# Designing a helical binder against a fungal BHLH domain

## The chemical problem

The target is a BHLH domain-containing protein from Lichtheimiaceae. The binder is an 82-residue minibinder. Nothing described here was made or tested in a laboratory; the structures and the binding effects alike are computed predictions.

The site is a long, mostly helical surface with mixed chemistry. Greasy side chains (Leu31, Phe35, Leu38, Ile58, Leu62, Trp64, Ile65, Tyr75, Leu82, Leu89) run along it, interrupted by acidic residues (Glu66, Glu72, Glu85) and by a basic patch around Arg28, Lys54 and Arg55. A binder has to cover the grease without stranding its own charges or ignoring the target's.

Target sequence: MNPSLRGQGPRRHPRDRMNHNANERLRRNLLNAQFDTLANLLPIPWNNHGRPTKRYIIEAALQWIEDIQYREFQYMEQVRHLQIENARLANEI

Starting design, the first template: PSPRSPNGNGTPPERIAEAELRRSRRRLRRNRRAISFLRGIRRGIAEATAIVSRPILAVIDEEYEASPELAALVRRIVANPA

Modelled complex:
Amino acid sequence: MNPSLRGQGPRRHPRDRMNHNANERLRRNLLNAQFDTLANLLPIPWNNHGRPTKRYIIEAALQWIEDIQYREFQYMEQVRHLQIENARLANEI
Amino acid sequence: PSPRSPNGNGTPPERIAEAELRRSRRRLRRNRRAISFLRGIRRGIAEATAIVSRPILAVIDEEYEASPELAALVRRIVANPA
């Protein structure tokens, strides 16, 4: 009974477009909150230019990961050295 | 083993050897505490890295699709924080 209704349907209903836009704003807001979370976790200097950019936050996070990996390596080398010394001390006792 | 002096008061070599043994035992205990402390720091670093890596992964996939090597590195860190 409704063949003309089928031919009239636009690909995007106006309510579907509004729901898509609302979902995009929600997604963007959640992403921005994740950037804020990341910025608060990192040692990023606040300056008078306002909030750090998203690019700066990502680059700071990558630098932090590299620093932490290097620091972890240094700590494990210290452990290895102490273990070797303890084996030597145990043999002397 | 060396025979003990009956007077016990003090052949200098015997007192030196006992002092050396006490120093070695103290150093071994100090080193064990240091090892435990350093391993604790390493675990804390792994946990902090995992916490930071979660929001990094979320934003990298959205903002830096052209850096799959970096995304793979971060995902590996999150999956194996040790």

The starting binder laid its long first helix along most of this surface, and its second helix added contacts near target Leu62 and Ile65.

## The middle of the first helix

Upon Ile35 to Ala, Thr49 to Gly and Ile51 to Gly, the complex with the target was predicted to form far less readily. In the template, binder Ile35 packed against target Leu82 and Gln83, while Thr49 lightly touched Trp64 and Ile68, and Ile51 lightly touched Leu41. The mutant's predicted placement was too uncertain for its new contacts to be read. Lost bulk at position 35 may have contributed, but three changes came together. The template stayed as it was.

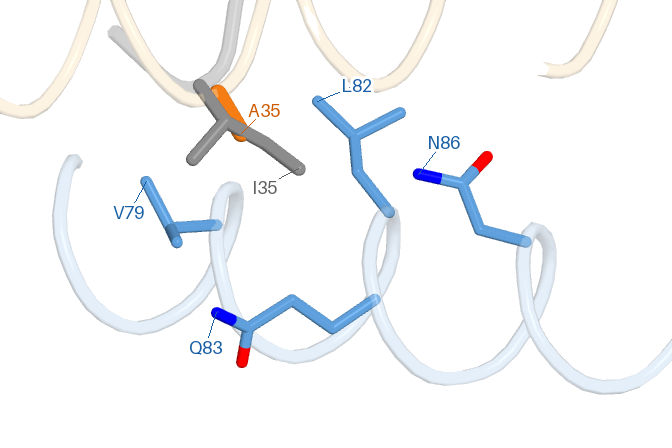
Close-up of Ile35 to Ala, with the old side chain in gray, the new one in orange and target Val79, Leu82, Gln83 and Asn86 in blue. Dashes in these pictures mark polar contacts in a single prediction; some don't hold up in repeat predictions, and the text doesn't count them.

Introducing Ile35 to Gly and Ala48 to Ser was predicted to lower binding to the target by a wide margin. Ile35 again started from its packing on Leu82 and Gln83, and Ala48 from packing on Trp64. Here too the mutant had no trustworthy placement. Both mutants so far had removed the side-chain bulk at position 35, which fits a need for a greasy residue there, though neither tested it alone. The template was kept.

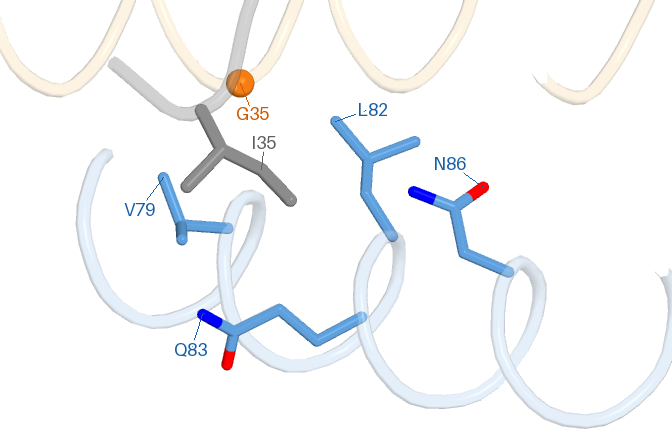
Close-up of Ile35 to Gly, with target Val79, Leu82, Gln83 and Asn86.

## The start of the first helix, and a first look at the second

Once the Leu21 to His, Leu28 to Gln and Ala34 to Asn variant was considered, binding was expected to stay about level with the template. Leu21 had packed on target Ile93, which His21 only grazed; Ser24 and Arg25 lost their packing on Ile93 as well. Gln28 gave up Ala90 but kept Leu89, packed on Asn86 and made a backbone hydrogen bond to it. Asn34, like Ala34, lightly touched Leu82. The retained contacts around position 28 may have offset the losses at Ile93. None of the changes was carried forward.

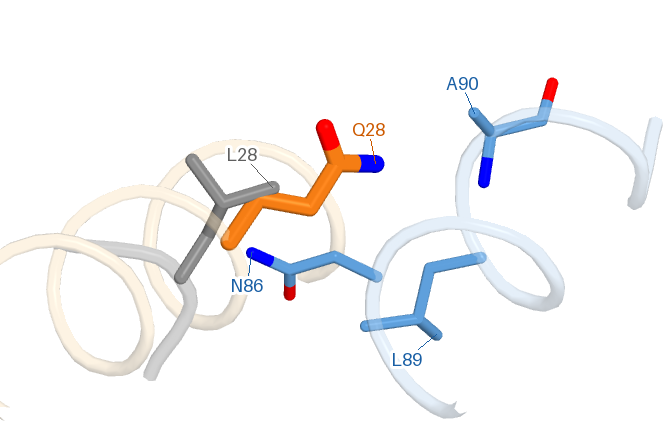
Close-up of Leu28 to Gln, with target Asn86, Leu89 and Ala90.

Binding to the target after Leu28 to Ile, Ile45 to Leu and Leu73 to Arg: improved, tentatively, in the prediction. Ile28 kept Leu89 and Ala90, and added packing on Asn86 and a backbone hydrogen bond to it. Leu45 held Ile68 and Tyr75 and also reached Glu72. On the second helix, Leu73 had made no steady contact; Arg73 packed on Leu62 and formed a salt bridge with Glu66. Nearby, Ala46 gained a backbone hydrogen bond to Glu72, Thr49 packed on Ile65, and Ile77 packed on Glu66. A positive charge facing Glu66 is a plausible contributor, but the three changes were not separated. All three entered the template.

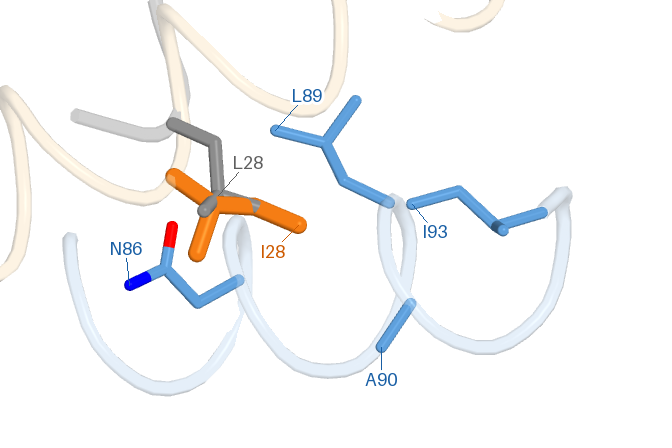
Close-up of Leu28 to Ile, with target Asn86, Leu89, Ala90 and Ile93.

## The far end of the first helix and its neighbors

Upon Ile41 to Leu and Glu62 to Arg, the complex was predicted to form about as readily as before. Leu41 packed on target Tyr75 just as Ile41 had. Glu62, near the end of the first helix, had formed a salt bridge with target Arg27; Arg62 instead set like charge beside it. Pro55 also lost its packing on Leu38. The contacts do not explain why this swap of charge cost so little. The template was unchanged.

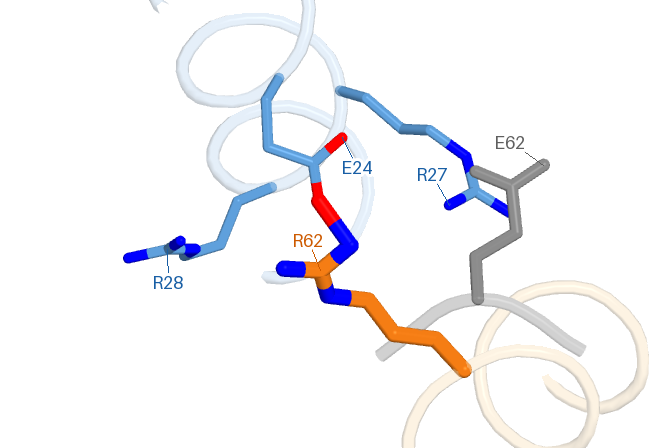
Close-up of Glu62 to Arg, with target Glu24, Arg27 and Arg28.

Introducing Ala58 to Ile and Arg73 to Lys was predicted to leave binding to the target essentially intact. Ala58 had only grazed Leu31 and Gln34, whereas Ile58 packed on Gln34. Lys73 kept the positive charge but only brushed Leu62 and Glu66, losing the packing and salt bridge of Arg73. The added bulk at position 58 may have balanced that loss. Neither change was kept.

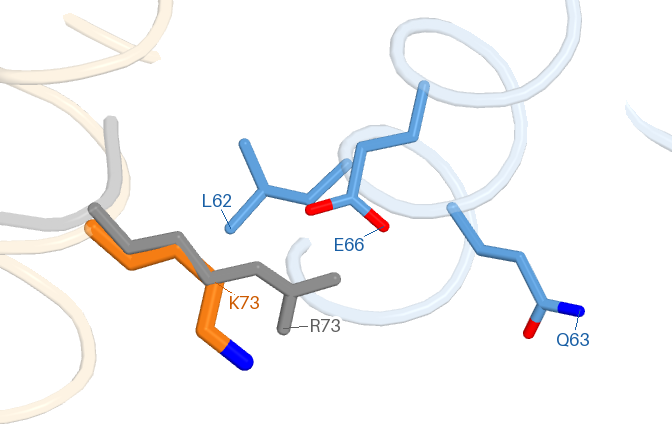
Close-up of Arg73 to Lys, with target Leu62, Gln63 and Glu66.

Once the Ala34 to Leu and Ile77 to Leu variant was considered, binding was expected to remain about level with the template. Leu34 packed on Leu82, where Ala34 had made only light contact. On the second helix, Leu77 kept Ile65, Glu66 and the backbone hydrogen bond to Gln69, and it packed on Gln69 while giving up Leu62. Greasy side chains replaced one another at position 77, so a small effect there is unsurprising. The template stood.

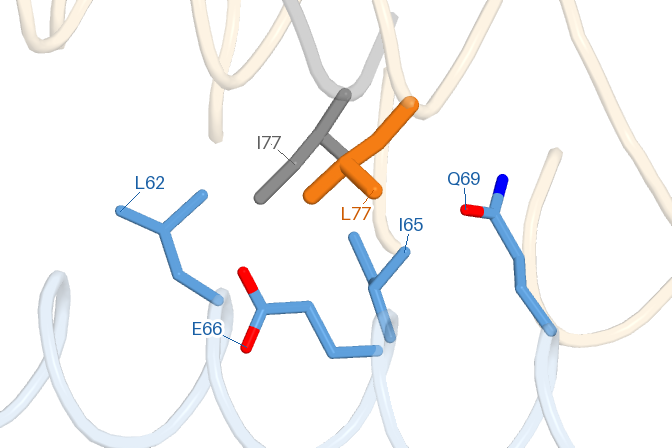
Close-up of Ile77 to Leu, with target Leu62, Ile65, Glu66 and Gln69.

Binding to the target after Arg42 to Lys and Ala58 to Val: roughly unchanged, tentatively, by prediction. Lys42 packed on Glu72 and Met76, as Arg42 had. Val58 packed on Gln34, which Ala58 had only grazed, while Ile77 lost its backbone hydrogen bond to Gln69. Keeping a positive charge beside Glu72 may explain why position 42 accepted the change. Neither was carried forward.

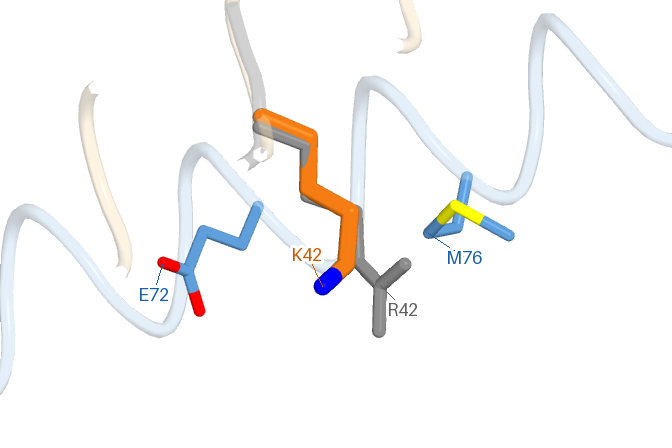
Close-up of Arg42 to Lys, with target Glu72 and Met76.

## The acidic stretch and the greasy groove beside it

Upon Thr49 to Arg and Ile77 to Val, the complex was predicted to form more readily. Thr49 had packed only on Ile65. Arg49 covered Ile65, Ile68 and Gln69, and formed a salt bridge with Glu72. Val77 kept Leu62, Glu66 and the backbone hydrogen bond to Gln69 but lost Ile65. Elsewhere, Leu45 gained Arg71, and Ile51 and Val52 gained Leu41, while Ala46 lost its backbone hydrogen bond to Glu72. A long, positively charged side chain suits a spot with both grease and an acid, though the pair was tested together. Both changes joined the template.

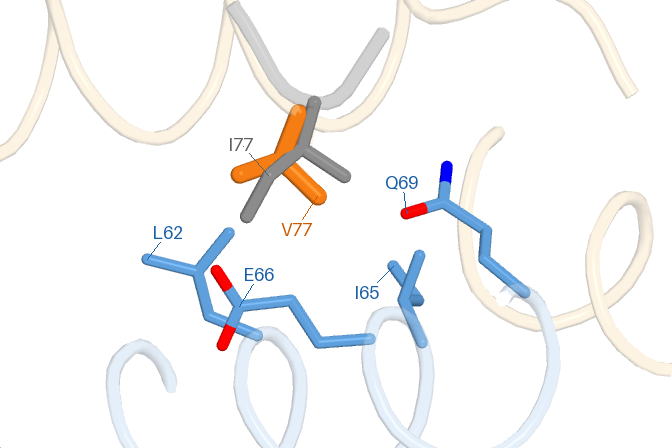
Close-up of Ile77 to Val, with target Leu62, Ile65, Glu66 and Gln69.

Introducing Pro55 to Ala and Glu63 to Val was predicted to raise binding to the target. Pro55 had packed on Gln34 and Leu38, and Ala55 kept only Leu38. Glu63 had packed on Phe35, while Val63 packed on Ile58. Ala48 gained Trp64 and Glu62 gained Phe35; in exchange, Ala58 lost Gln34, Val59 lost Ile58, and Glu62 lost its salt bridge with target Arg27. An apolar side chain is the better match for Ile58, which may have helped, but the two changes were not separated. Both were carried forward.

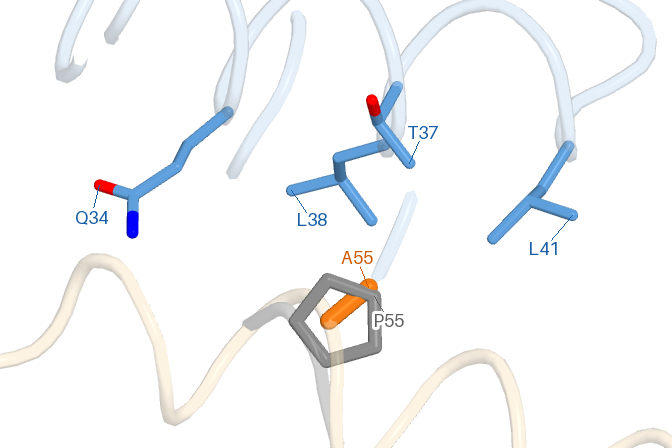
Close-up of Pro55 to Ala, with target Gln34, Thr37, Leu38 and Leu41.

Once the Leu21 to Gln, Arg49 to Ile and Leu70 to Thr variant was considered, binding was expected to decrease relative to the template. Gln21 only grazed Ile93. Ile49 held Ile68 and Gln69 but lost Ile65 and the salt bridge with Glu72. On the second helix, Leu70 had packed on Arg55 and Ile58, which Thr70 touched only lightly, along with Glu59 and Leu62. Ile56 traded Leu62 for Ala61, and Val77 lost its backbone hydrogen bond to Gln69. The missing charge opposite Glu72 is one plausible cause among the three changes. The template was retained.

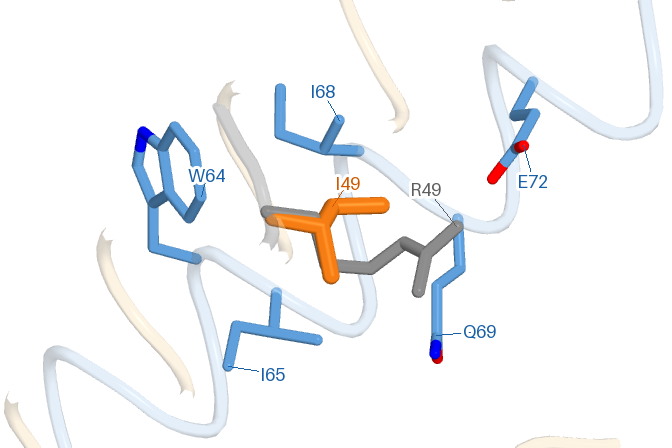
Close-up of Arg49 to Ile, with target Trp64, Ile65, Ile68, Gln69 and Glu72.

Binding to the target after Ala48 to Phe, Val59 to Ser and Leu70 to Asp: reduced, tentatively, in the prediction. Phe48 left Trp64 for Leu41 and Ile68. Ser59 kept Phe35 but lost Leu31 and Gln34. Asp70 exchanged packing on Arg55 and Ile58 for a salt bridge with Arg55. Around them, Val52 moved from Leu41 to Leu38, Ile56 gained Ala61 and Val63 gained Lys54, while Leu45 lost Ile68 and Ile51 lost Leu41. Small, polar Ser is a poor match for a greasy pocket, which may have contributed. No change was kept.

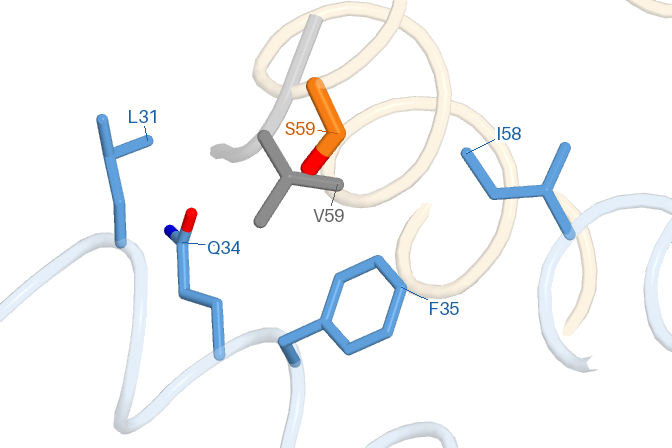
Close-up of Val59 to Ser, with target Leu31, Gln34, Phe35 and Ile58.

## Back along the first helix

Upon Leu21 to Ile and Ile41 to Tyr, the complex was predicted to form about as readily as the template's. Ile21 only grazed Ile93. Tyr41 kept its packing on Tyr75 and added a hydrogen bond to Arg71, while Leu38 lost Gln78. The new polar contact may simply have been offset by these losses. The template did not change.

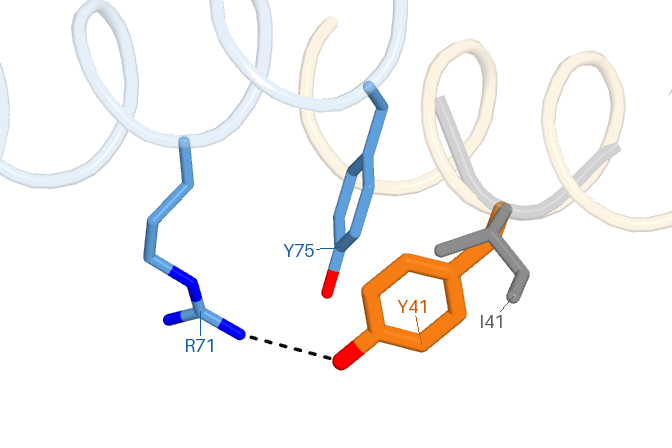
Close-up of Ile41 to Tyr, with target Arg71 and Tyr75.

Introducing Ile28 to Arg, Val59 to Tyr and Glu62 to Tyr was predicted to lower binding to the target. Binder Arg28 kept all of Ile28's contacts: Asn86, including the backbone hydrogen bond, Leu89 and Ala90. Tyr59 likewise kept Leu31, Gln34 and Phe35. Glu62 had formed a salt bridge with target Arg28 and packed on Leu31 and Phe35; Tyr62 packed on Phe35, Lys54 and Ile58. Ile51 and Val52 lost Leu41, and Ile56 swapped Ile58 for Ala61. The lost salt bridge is not a sufficient explanation, since Arg62 had been tolerated earlier, and the contacts do not settle the cause. The mutant was set aside.

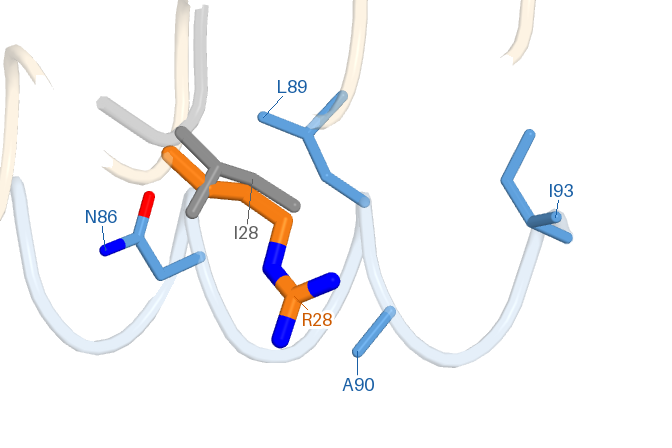
Close-up of Ile28 to Arg, with target Asn86, Leu89, Ala90 and Ile93.

Once the Leu21 to Tyr and Arg25 to Phe variant was considered, binding was expected to stay about level with the template. Tyr21 packed on Ile93 as Leu21 had, and Phe25 packed on it where Arg25 had only grazed it. More aromatic surface around this single target residue may bring little further gain. The template was kept.

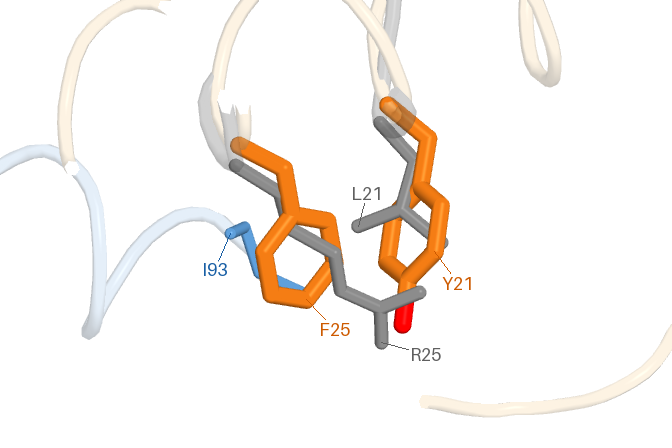
Close-up of Leu21 to Tyr and Arg25 to Phe, with target Ile93.

Binding to the target after Ile28 to Ser and Ala55 to Glu: about unchanged, tentatively, by prediction. Ser28 kept the backbone hydrogen bond to Asn86 but lost the packing on Asn86, Leu89 and Ala90. Glu55 held Leu38 and added Thr37 and Leu41. Those added contacts may have made up for the smaller side chain at position 28. Neither change was adopted.

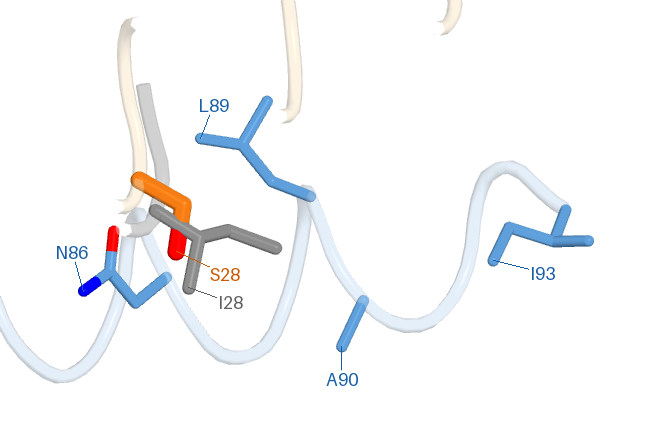
Close-up of Ile28 to Ser, with target Asn86, Leu89, Ala90 and Ile93.

Upon Arg27 to Leu, Ala46 to Gln and Ala82 to Leu, the complex was predicted to form about as readily as before. Leu27 kept Leu89 but lost the salt bridge with Glu85. Gln46 packed on Glu72, which Ala46 had only grazed, and Arg42 lost its salt bridge with that same residue. In the loop at the binder's end, Leu82 packed on Gln69, Glu72 and Phe73, where Ala82 had lightly touched the first two. New packing may have offset the lost charge pairs. The template remained in place.

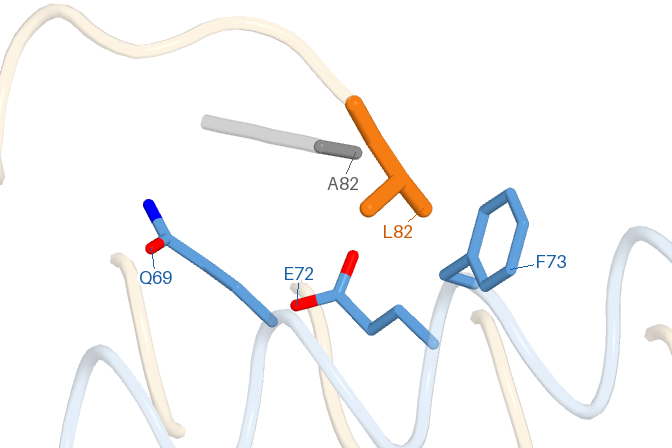
Close-up of Ala82 to Leu, with target Gln69, Glu72 and Phe73.

## The design that emerged

The overall best was the template carrying Leu28 to Ile, Ile45 to Leu, Thr49 to Arg, Pro55 to Ala, Glu63 to Val, Leu73 to Arg and Ile77 to Val. It was predicted to bind far better than the starting design, with a confidently modelled interface.

Final design: PSPRSPNGNGTPPERIAEAELRRSRRRIRRNRRAISFLRGIRRGLAEARAIVSRAILAVIDEVYEASPELAARVRRVVANPA

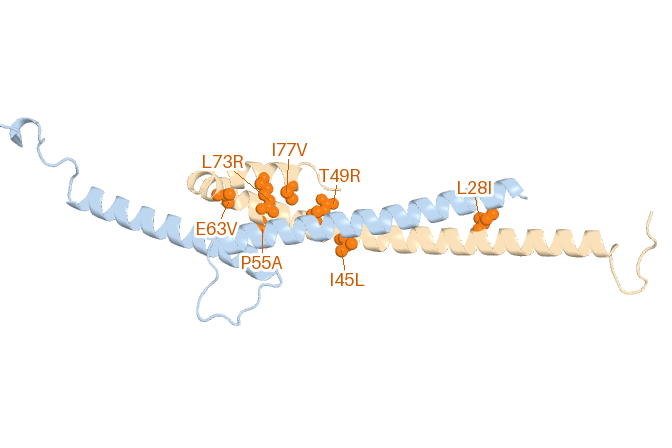
The whole final complex, with the target in pale blue, the binder in pale orange and the side chains that differ from the start shown as orange spheres.

## What this target wants from a binder

The predictions favor a long first helix that presents a nearly continuous greasy face. Ile35 against Leu82, and Val59 against Leu31 and Phe35, look worth keeping: every mutant that altered either one fell, though always alongside other changes. Leu70, on the second helix, follows the same pattern against Arg55 and Ile58. Val63 suits Ile58, with the caveat that it arrived together with Ala55.

Between the greasy contacts, the predictions favor positive charge opposite the target's acids. Arg49 near Glu72 has the best support, since a group that introduced it rose and a group that removed it fell. Arg73 near Glu66 also came in with a gain, although Lys73 was tolerated alongside added bulk at position 58.

Other positions appear more forgiving. Position 28 accepted Gln and Ser in level mutants, and position 21, facing Ile93, accepted His, Ile and Tyr. Position 41 took Leu or Tyr, and position 77 took Leu or Val.

What the predictions advise against is stripping bulk from position 35, putting glycine into the middle of the first helix, and placing small or polar side chains at positions 59 and 70. Because nearly every mutant combined changes, testing these positions one at a time would be the most informative next step.